User: The target is a GAF domain-containing protein from Bacillaceae, possibly just one domain of it: MSIATDIASLKIMSKVYKRKELPEVLQTTAESLKEDVPYIDWVGIYYFERQEEMRLVAASNLEDHLEWEANGELKFPLKNSSNEAVGIMVVRSKEAIAFDVTDVSTLETIAQALGELSLAH

The starting design is a 66-residue minibinder: SFSKKEEVLYEIPEMRAELKKLEKAKNKKYKKLKDLYDDFAKNHEKADDKTVEYGEKMVKILRRAL

Predicted structure:
Amino acid sequence: MSIATDIASLKIMSKVYKRKELPEVLQTTAESLKEDVPYIDWVGIYYFERQEEMRLVAASNLEDHLEWEANGELKFPLKNSSNEAVGIMVVRSKEAIAFDVTDVSTLETIAQALGELSLAH
Amino acid sequence: SFSKKEEVLYEIPEMRAELKKLEKAKNKKYKKLKDLYDDFAKNHEKADDKTVEYGEKMVKILRRAL
């Protein structure tokens, strides 16, 4: 079991639990996952725009120079309380097989919380 | 629905006992989890119905980490 992902999720959920502002929660998510989980090399959180574009709203690093070099990638839809996908959380690793089932379950929990906080677009 | 705040309150002393076991064993997880546990327990008393739902997720993750 990966305690590193659990610790990052606790930091994120603490801000949700304390009713911190959405931009702070989004940035804490990207930063904490990158800082605390050694096999996470980049995290980006996007909202979908009306013109079918994605807008980066938080990232562990503003430059995603791993987009074409990452060997492992997970994408988690952010679904609001109406079950509409309003965005996506992208997690990248240089390791092709980095994430176990506990990691995925924890990251899904985070994405669900972020989606519930997000407004529909 | 039924009192989710009370369900979380029931879990808090059990998690505190597990945290004390980590401290007595000098387990390095203690330092990583103590502040997160203390922050959770302190802020739970102020939780409203929506925020309490996230408290259940925190309990699940804390109990897994302990």
């Amino acid at each position: 079991m990966s305690i590193a992902t659990d610790i990052a999720s606790l930091k994120i959920m603490s801000k949700v639990y304390k009713r911190k502002e959405l931009p702070e929660v989004l940035q804490t998510t990207a930063e904490s996952l990158k800082e605390d989980v050694p096999y996470i090399d980049w995290v980006g959180i996007y909202y979908f725009e009306r013109q079918e574009e994605m807008r980066l709203v938080a990232a562990s690093n503003l430059e995603d120079h791993l987009e074409w070099e990452a060997n492992g990638e997970l994408k988690f839809p952010l679904k609001n309380s109406s079950n509409e996908a309003v965005g996506i959380m992208v997690v990248r690793s240089k390791e092709a097989i980095a994430f176990d089932v506990t990691d995925v379950s924890t990251l899904e929990t985070i994405a669900q919380a972020l989606g519930e906080l997000s407004l529909a677009h | 629905s039924f009192s989710k705040k009370e369900e979380v309150l029931y879990e808090i002393p059990e998690m505190r006992a597990e945290l004390k076991k980590l401290e007595k064993a000098k387990n390095k997880k203690y330092k990583k989890l103590k502040d997160l546990y203390d922050d959770f327990a302190k802020n739970h008393e102020k939780a409203d119905d929506k925020t309490v739902e996230y408290g259940e997720k925190m309990v699940k993750i804390l109990r897994r980490a302990l």

Where do they meet?

Advisor: All structures here are computed, and each outcome reflects a model's rating of the interface rather than a measurement.

The binder's second and third helices lie along a target helix that displays Ile3, Ile7, Leu10, Met13, Val16 and Tyr17, a largely hydrophobic strip. Around it are the target's charged Asp6, Lys11 and Lys18, while another helical stretch supplies Thr102, Thr106, Thr109 and Glu116. The starting design is the running best until a candidate outperforms it.

User: What happens with Asp39 to Glu, in the binder's second helix?

Advisor: It underperforms in silico and is dropped. Asp39 hydrogen bonds to target Ser14 and forms a salt bridge with target Lys18, whereas the Glu version cannot be placed reliably. The charge is unchanged, so the extra methylene may carry the carboxylate past its partners.

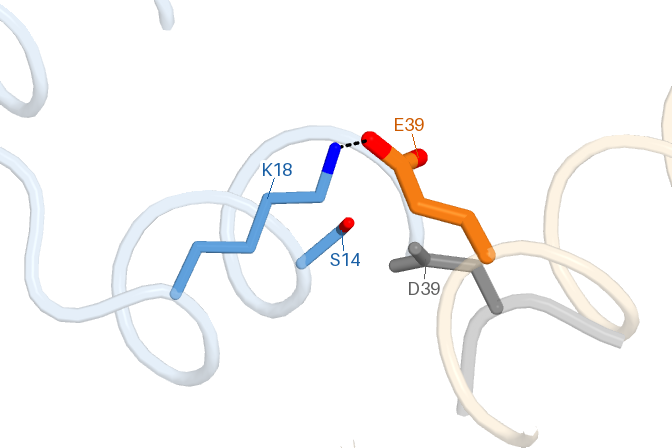
Binder Asp39 to Glu, with the old side chain in gray, the new one in orange, and target Ser14 and Lys18 in blue. Throughout, dashed lines are the polar contacts of just the one model drawn; the text follows the consensus of the predictions, so the two can differ.

User: And Lys57 to His, in the third helix?

Advisor: Predicted affinity is higher, making this the running best. Lys57 lies against target Met13 and Thr109 and pairs with target Glu116. His keeps only Thr109 of these and adds a hydrogen bond to target Ser9. A compact polar ring seems to suit this spot well enough to offset the lost salt bridge.

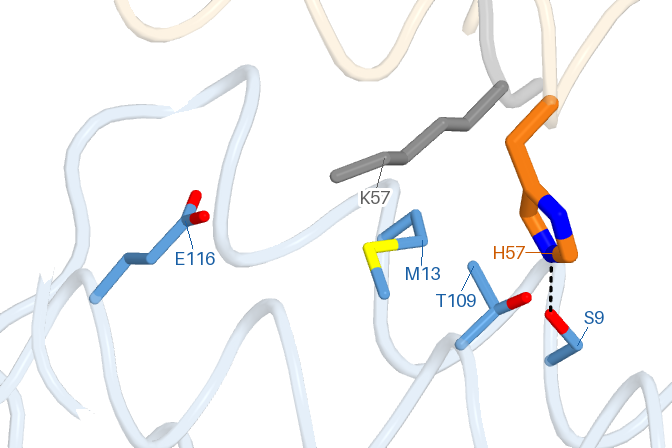
Binder Lys57 to His beside target Ser9, Met13, Thr109 and Glu116.

User: How about Leu36 to Thr in the second helix, with Ala47 to Met in the following loop?

Advisor: The pair underperforms in silico, so neither is kept. Leu36 touches target Ile7, Leu10 and Lys11, and Ala47 touches target Tyr17, but the candidate has no dependable pose. Small, polar Thr may cover the hydrophobic strip poorly, though the larger Met could also be responsible.

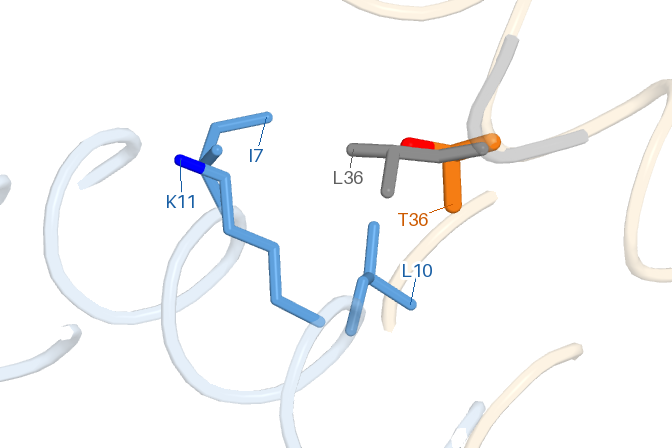
Binder Leu36 to Thr near target Ile7, Leu10 and Lys11.

User: What does Asp39 to Glu do with His57 in place?

Advisor: Predicted affinity is far lower than for the running best, and Asp stays. Once more, no trustworthy arrangement replaces its contacts with target Ser14 and Lys18. Losing in both backgrounds suggests that length matters here as well as charge.

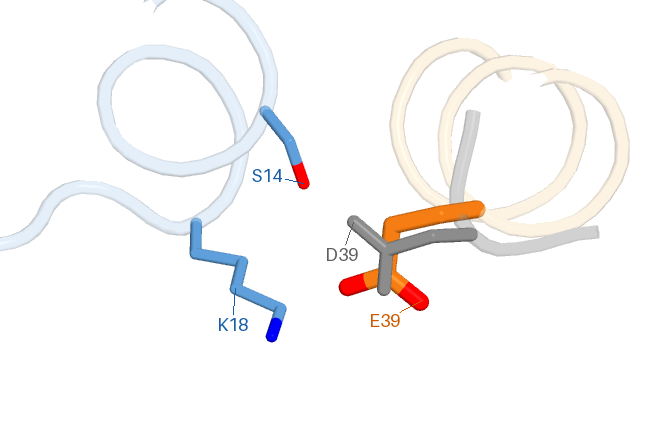
Binder Asp39 to Glu beside target Ser14 and Lys18.

User: What about Leu36 to Phe, with Thr51 to Ile in the third helix?

Advisor: This candidate outperforms the running best in silico by a wide margin, and both substitutions carry forward. Phe36 meets the same target residues as Leu did, Ile7, Leu10 and Lys11, and Ile51 rests on target Tyr17 as Thr did.

The binder also shifts. Its Lys50 now reaches target Val16 and Tyr17, and its Tyr54 reaches target Leu10. Meanwhile binder His44, Tyr54 and Met58 leave target Tyr17, Ala113 and Met13, respectively. Larger nonpolar side chains plausibly seat the helices better on the strip, but neither substitution can be credited alone.

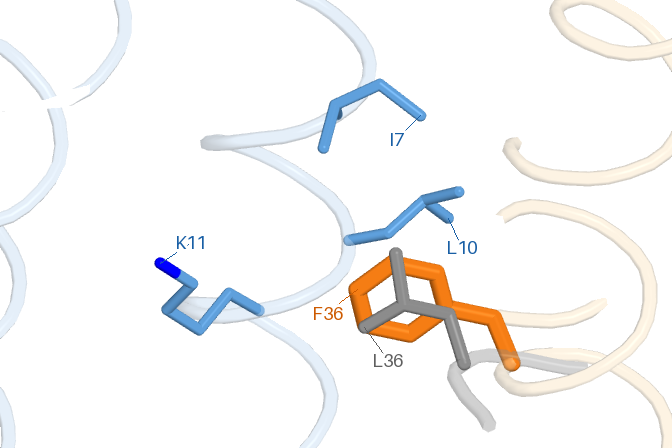
Binder Leu36 to Phe with target Ile7, Leu10 and Lys11.

User: Suppose the third helix takes Glu53 to Gln, His57 to Leu, Met58 to Leu and Ile61 to Val.

Advisor: Predicted affinity is lower, and the set is discarded. Gln53 removes a negative charge near target Glu116 and only grazes target Met13. Leu57 touches target Ser9, Leu10 and Met13, but lacks histidine's hydrogen bond to Ser9 and contact with Thr109. Binder positions 58 and 61 both stay on target Leu10, with 61 also on Asp6. The losses at 57 may outweigh any relief of repulsion.

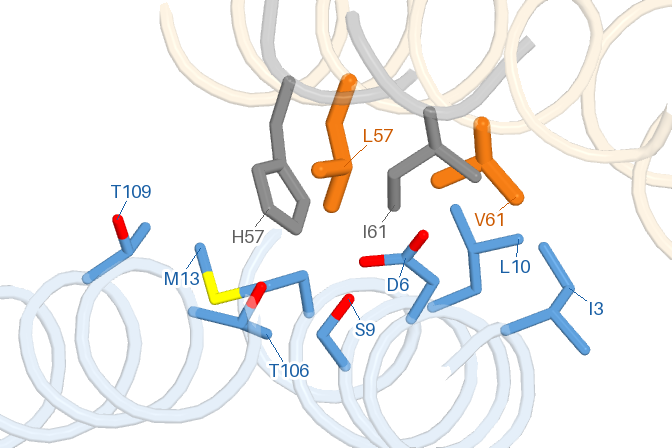
Binder His57 to Leu and Ile61 to Val, with target residues including Asp6, Ser9, Leu10, Met13 and Thr109.

User: And Tyr10 to Leu in the first helix, with Lys50 to Ser, Met58 to Leu and Ile61 to Val in the third?

Advisor: That combination underperforms in silico, so the running best stands. Binder position 10 has no stable target contact either way, and 58 and 61 keep their partners. Ser50 still touches target Tyr17 but gives up lysine's contact with target Val16 and salbridge-forming reach to Glu116, a plausible cost. Binder His57 also trades target Thr109 for Leu10.

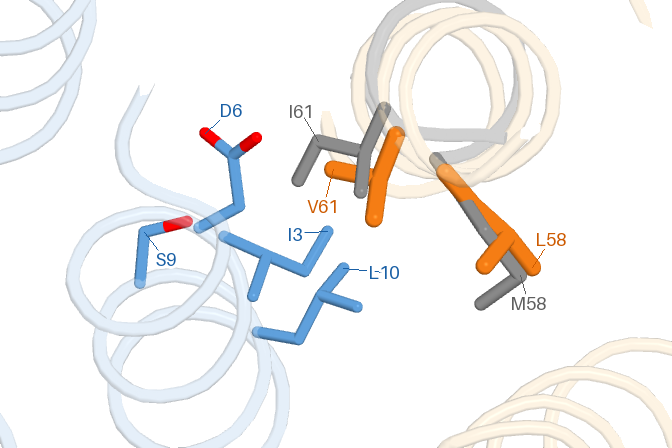
Binder Ile61 to Val and Met58 to Leu near target Ile3, Asp6, Ser9 and Leu10.

User: What comes of Lys29 to Asp in the second helix, plus Ile61 to Val?

Advisor: Predicted affinity is about the same, and the pair is not adopted. Asp29 keeps lysine's contact with target Ile3 and adds Ile7, while Val61 sits against target Asp6 and Leu10 as Ile did. Together, the charge reversal and the smaller branched side chain appear tolerated.

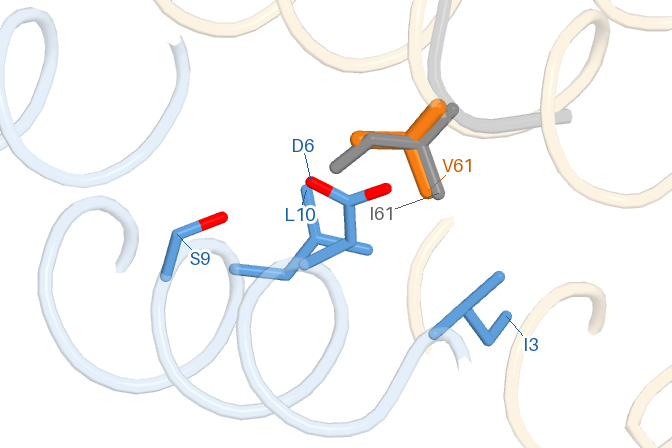
Binder Ile61 to Val beside target Ile3, Asp6, Ser9 and Leu10.

User: What if Lys29 to Asp and Ile61 to Val come with Met15 to Ala in the first helix and Lys32 to Ile in the second?

Advisor: The four together outperform in silico and become part of the running best. Asp29 touches target Ile3, Ile32 touches target Ile7, and Val61 touches target Asp6 and Leu10, all like their predecessors. Binder position 15 makes no lasting target contact before or after.

Since the previous pair is neutral, the gain seems to need Ala15, Ile32 or both. Ile is a natural hydrophobic partner for target Ile7, but the contacts do not settle the cause.

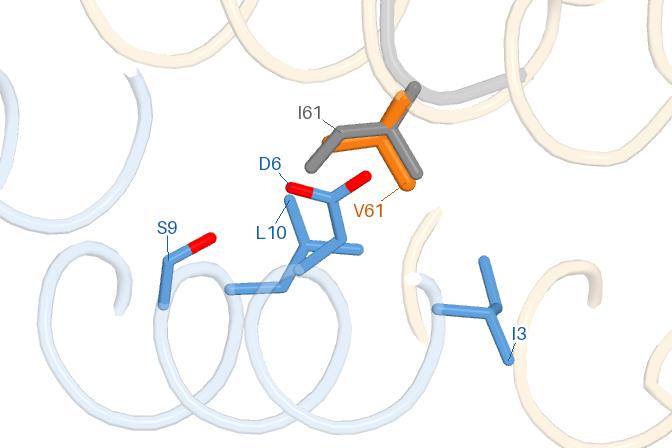
Binder Ile61 to Val with target Ile3, Asp6, Ser9 and Leu10.

User: How do Asp29 to Val, His57 to Gln, Met58 to Leu and Val61 to Asn fare?

Advisor: They underperform heavily in silico, and none is kept. In a shifted pose, Val29 moves from target Ile3 to Ile7, and Gln57 retains target Thr109 but loses Ser9 and Met13. Leu58 leaves target Leu10 for Ser9, Met13, Thr106 and Thr109, while Asn61 abandons target Asp6 and Leu10 to hydrogen bond with Thr106. A salt bridge from binder Asp48 to target Arg19 also disappears. Poorer coverage of target Leu10 may contribute.

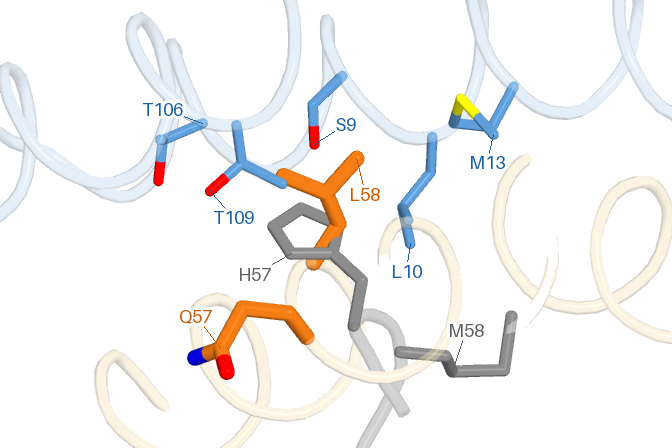
Binder His57 to Gln and Met58 to Leu among target Ser9, Leu10, Met13, Thr106 and Thr109.

User: And Lys42 to Ala in the second helix, with Tyr54 to Phe in the third?

Advisor: The result is roughly level in silico, leaving the running best unchanged. Neither residue at 42 engages the target consistently. Phe54 covers target Leu10, Met13, Ser14 and Tyr17 just as Tyr does, suggesting that the ring matters more than its hydroxyl.

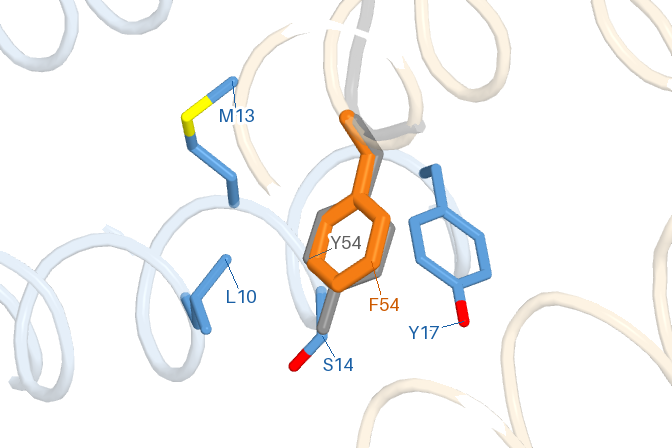
Binder Tyr54 to Phe against target Leu10, Met13, Ser14 and Tyr17.

User: What about Asp29 to Thr, Phe36 to Leu, His57 to Tyr and Val61 to Ile?

Advisor: Predicted affinity is much lower, so these are dropped. Thr29 only brushes target Ile3 and Ile7, while positions 36 and 61 keep their partners. Tyr57 preserves histidine's contacts, including the hydrogen bond to target Ser9, and adds target Leu10. Elsewhere, binder Lys50 loses target Val16 and Glu116, and binder Ile51 loses target Tyr17. Those losses may outweigh new contacts, such as a hydrogen bond from binder Tyr54 to the backbone of target Leu10.

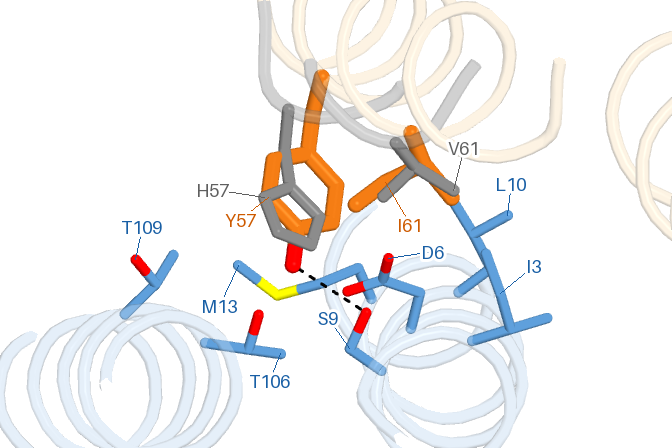
Binder His57 to Tyr and Val61 to Ile, with target residues including Asp6, Ser9, Leu10, Met13 and Thr109.

User: And Asp29 to Lys, Ile51 to Thr, His57 to Lys and Val61 to Ile?

Advisor: This candidate greatly underperforms in silico and is set aside. The replaced residues span the site from target Ile3 to Tyr17, and no reliable pose shows what the restored starting residues do. Undoing His57 probably contributes, given its earlier advantage over Lys.

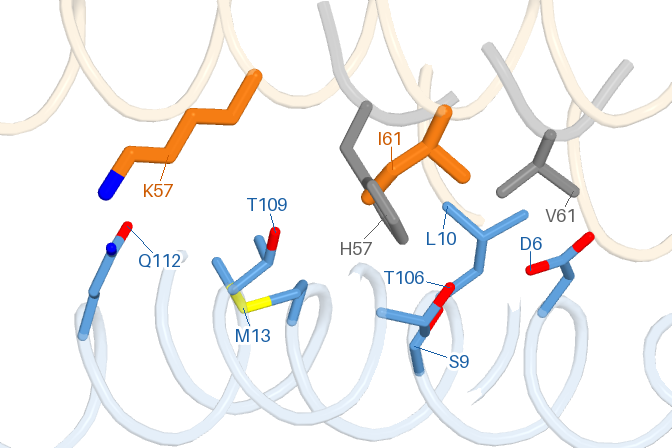
Binder His57 to Lys and Val61 to Ile, with target residues including Asp6, Ser9, Leu10, Met13 and Thr109.

User: What happens with Asp29 to Trp and Val61 to Trp?

Advisor: Predicted affinity is far lower, and neither carries forward. Asp29 sits against target Ile3, and Val61 against target Asp6 and Leu10. With two bulky indole rings, the binder's placement becomes uncertain. Crowding at either position is a possible cause.

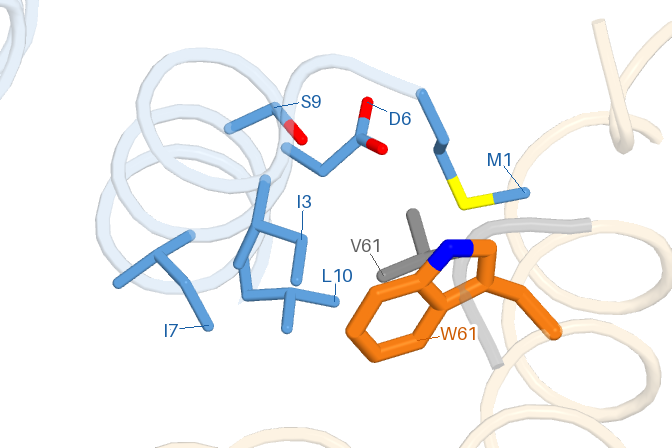
Binder Val61 to Trp, with target residues including Ile3, Asp6, Ile7 and Leu10.

User: How does Tyr54 to Arg do?

Advisor: It underperforms sharply in silico, so Tyr stays. The ring lies across target Leu10, Met13, Ser14 and Tyr17, and Arg yields no convincing pose. Since Phe is tolerated, this central patch appears to favor an aromatic ring over a flexible, charged chain.

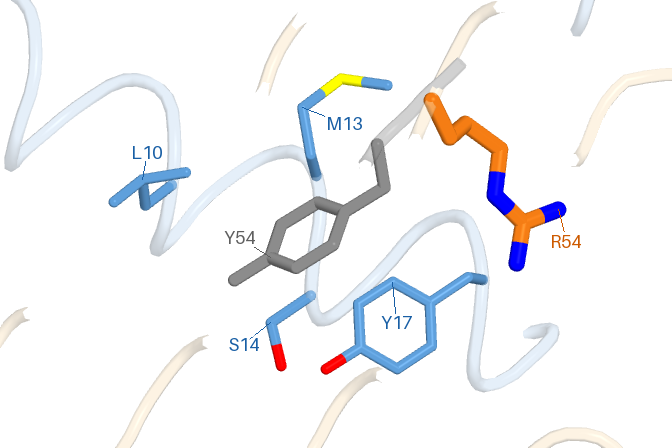
Binder Tyr54 to Arg near target Leu10, Met13, Ser14 and Tyr17.

User: And Asp29 to Tyr?

Advisor: Predicted affinity is much lower, and Asp is retained. Asp29 touches target Ile3, but the contacts of Tyr cannot be assigned with confidence. Together with the Trp candidate, this hints that large rings fit poorly here, although the structural reason is unclear.

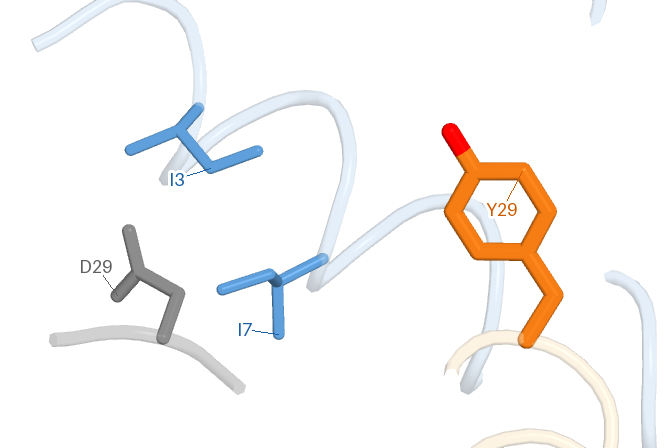
Binder Asp29 to Tyr, laid onto the earlier design's pose, beside target Ile3 and Ile7.

User: What about Phe36 to Ile and Phe40 to Tyr in the second helix, Asp48 to Ser in the loop, and Ile51 to Asn?

Advisor: The group underperforms in silico by a large margin and is not kept. Ile36 holds target Leu10 but loses Lys11, Ser48 cannot maintain the salt bridge to target Arg19, and Asn51 loses steady contact with target Tyr17. Tyr40 meets that tyrosine more fully than Phe did, apparently without compensating. Binder Lys50 and His57 also lose target Val16 and Thr109, respectively, so the cost may be spread widely.

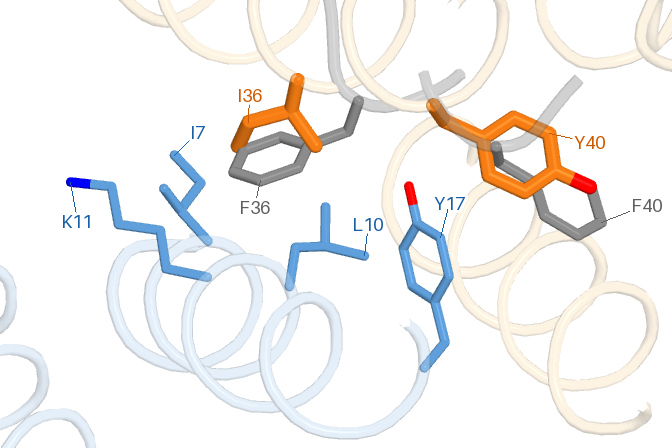
Binder Phe36 to Ile and Phe40 to Tyr with target Ile7, Leu10, Lys11 and Tyr17.

User: Which design is best overall?

Advisor: It carries Met15 to Ala, Lys29 to Asp, Lys32 to Ile, Leu36 to Phe, Thr51 to Ile, Lys57 to His and Ile61 to Val. Its interface is confidently modelled, and its predicted affinity is far higher than the starting design's.

Its sequence is: SFSKKEEVLYEIPEARAELKKLEKAKNKDYKILKDFYDDFAKNHEKADDKIVEYGEHMVKVLRRAL

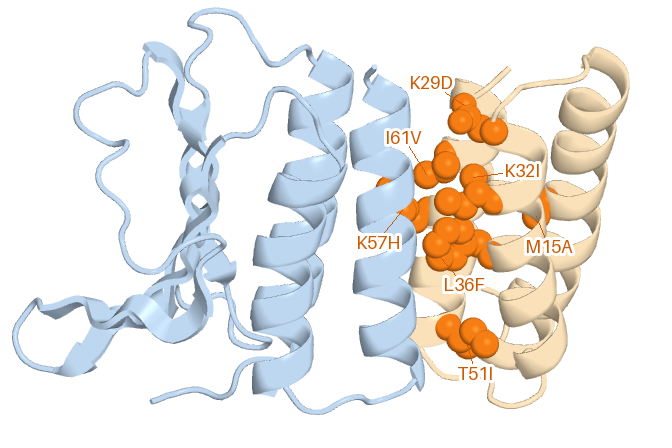
The whole final complex, with the target in pale blue, the binder in pale orange, and side chains that differ from the start as orange spheres.

User: So what does this target want from a binder?

Advisor: The predictions favor nonpolar coverage of the target helix from Ile7 to Tyr17. On the binder, that means an aromatic ring at 54, supported by Ile32, Phe36, Ile51, Met58 and a modest branched residue at 61. The evidence for Phe36 and Ile51 applies to them as a pair.

Around that core, they favor polar side chains with suitable reach: binder His57 to target Ser9, and salt bridges from binder Asp39, Asp48, Lys50 and Arg64 to target Lys18, Arg19, Glu116 and Asp6, respectively. Arg64 is never varied, so its role rests on modelled contacts alone.

The predictions most clearly disfavor Glu at binder position 39, Arg at 54 and Tyr at 29, each tested singly, and they prefer His to Lys at 57. Small polar residues at 36, 50 or 51, and Asn or Trp at 61, also look unfavorable, though that evidence comes from combined substitutions.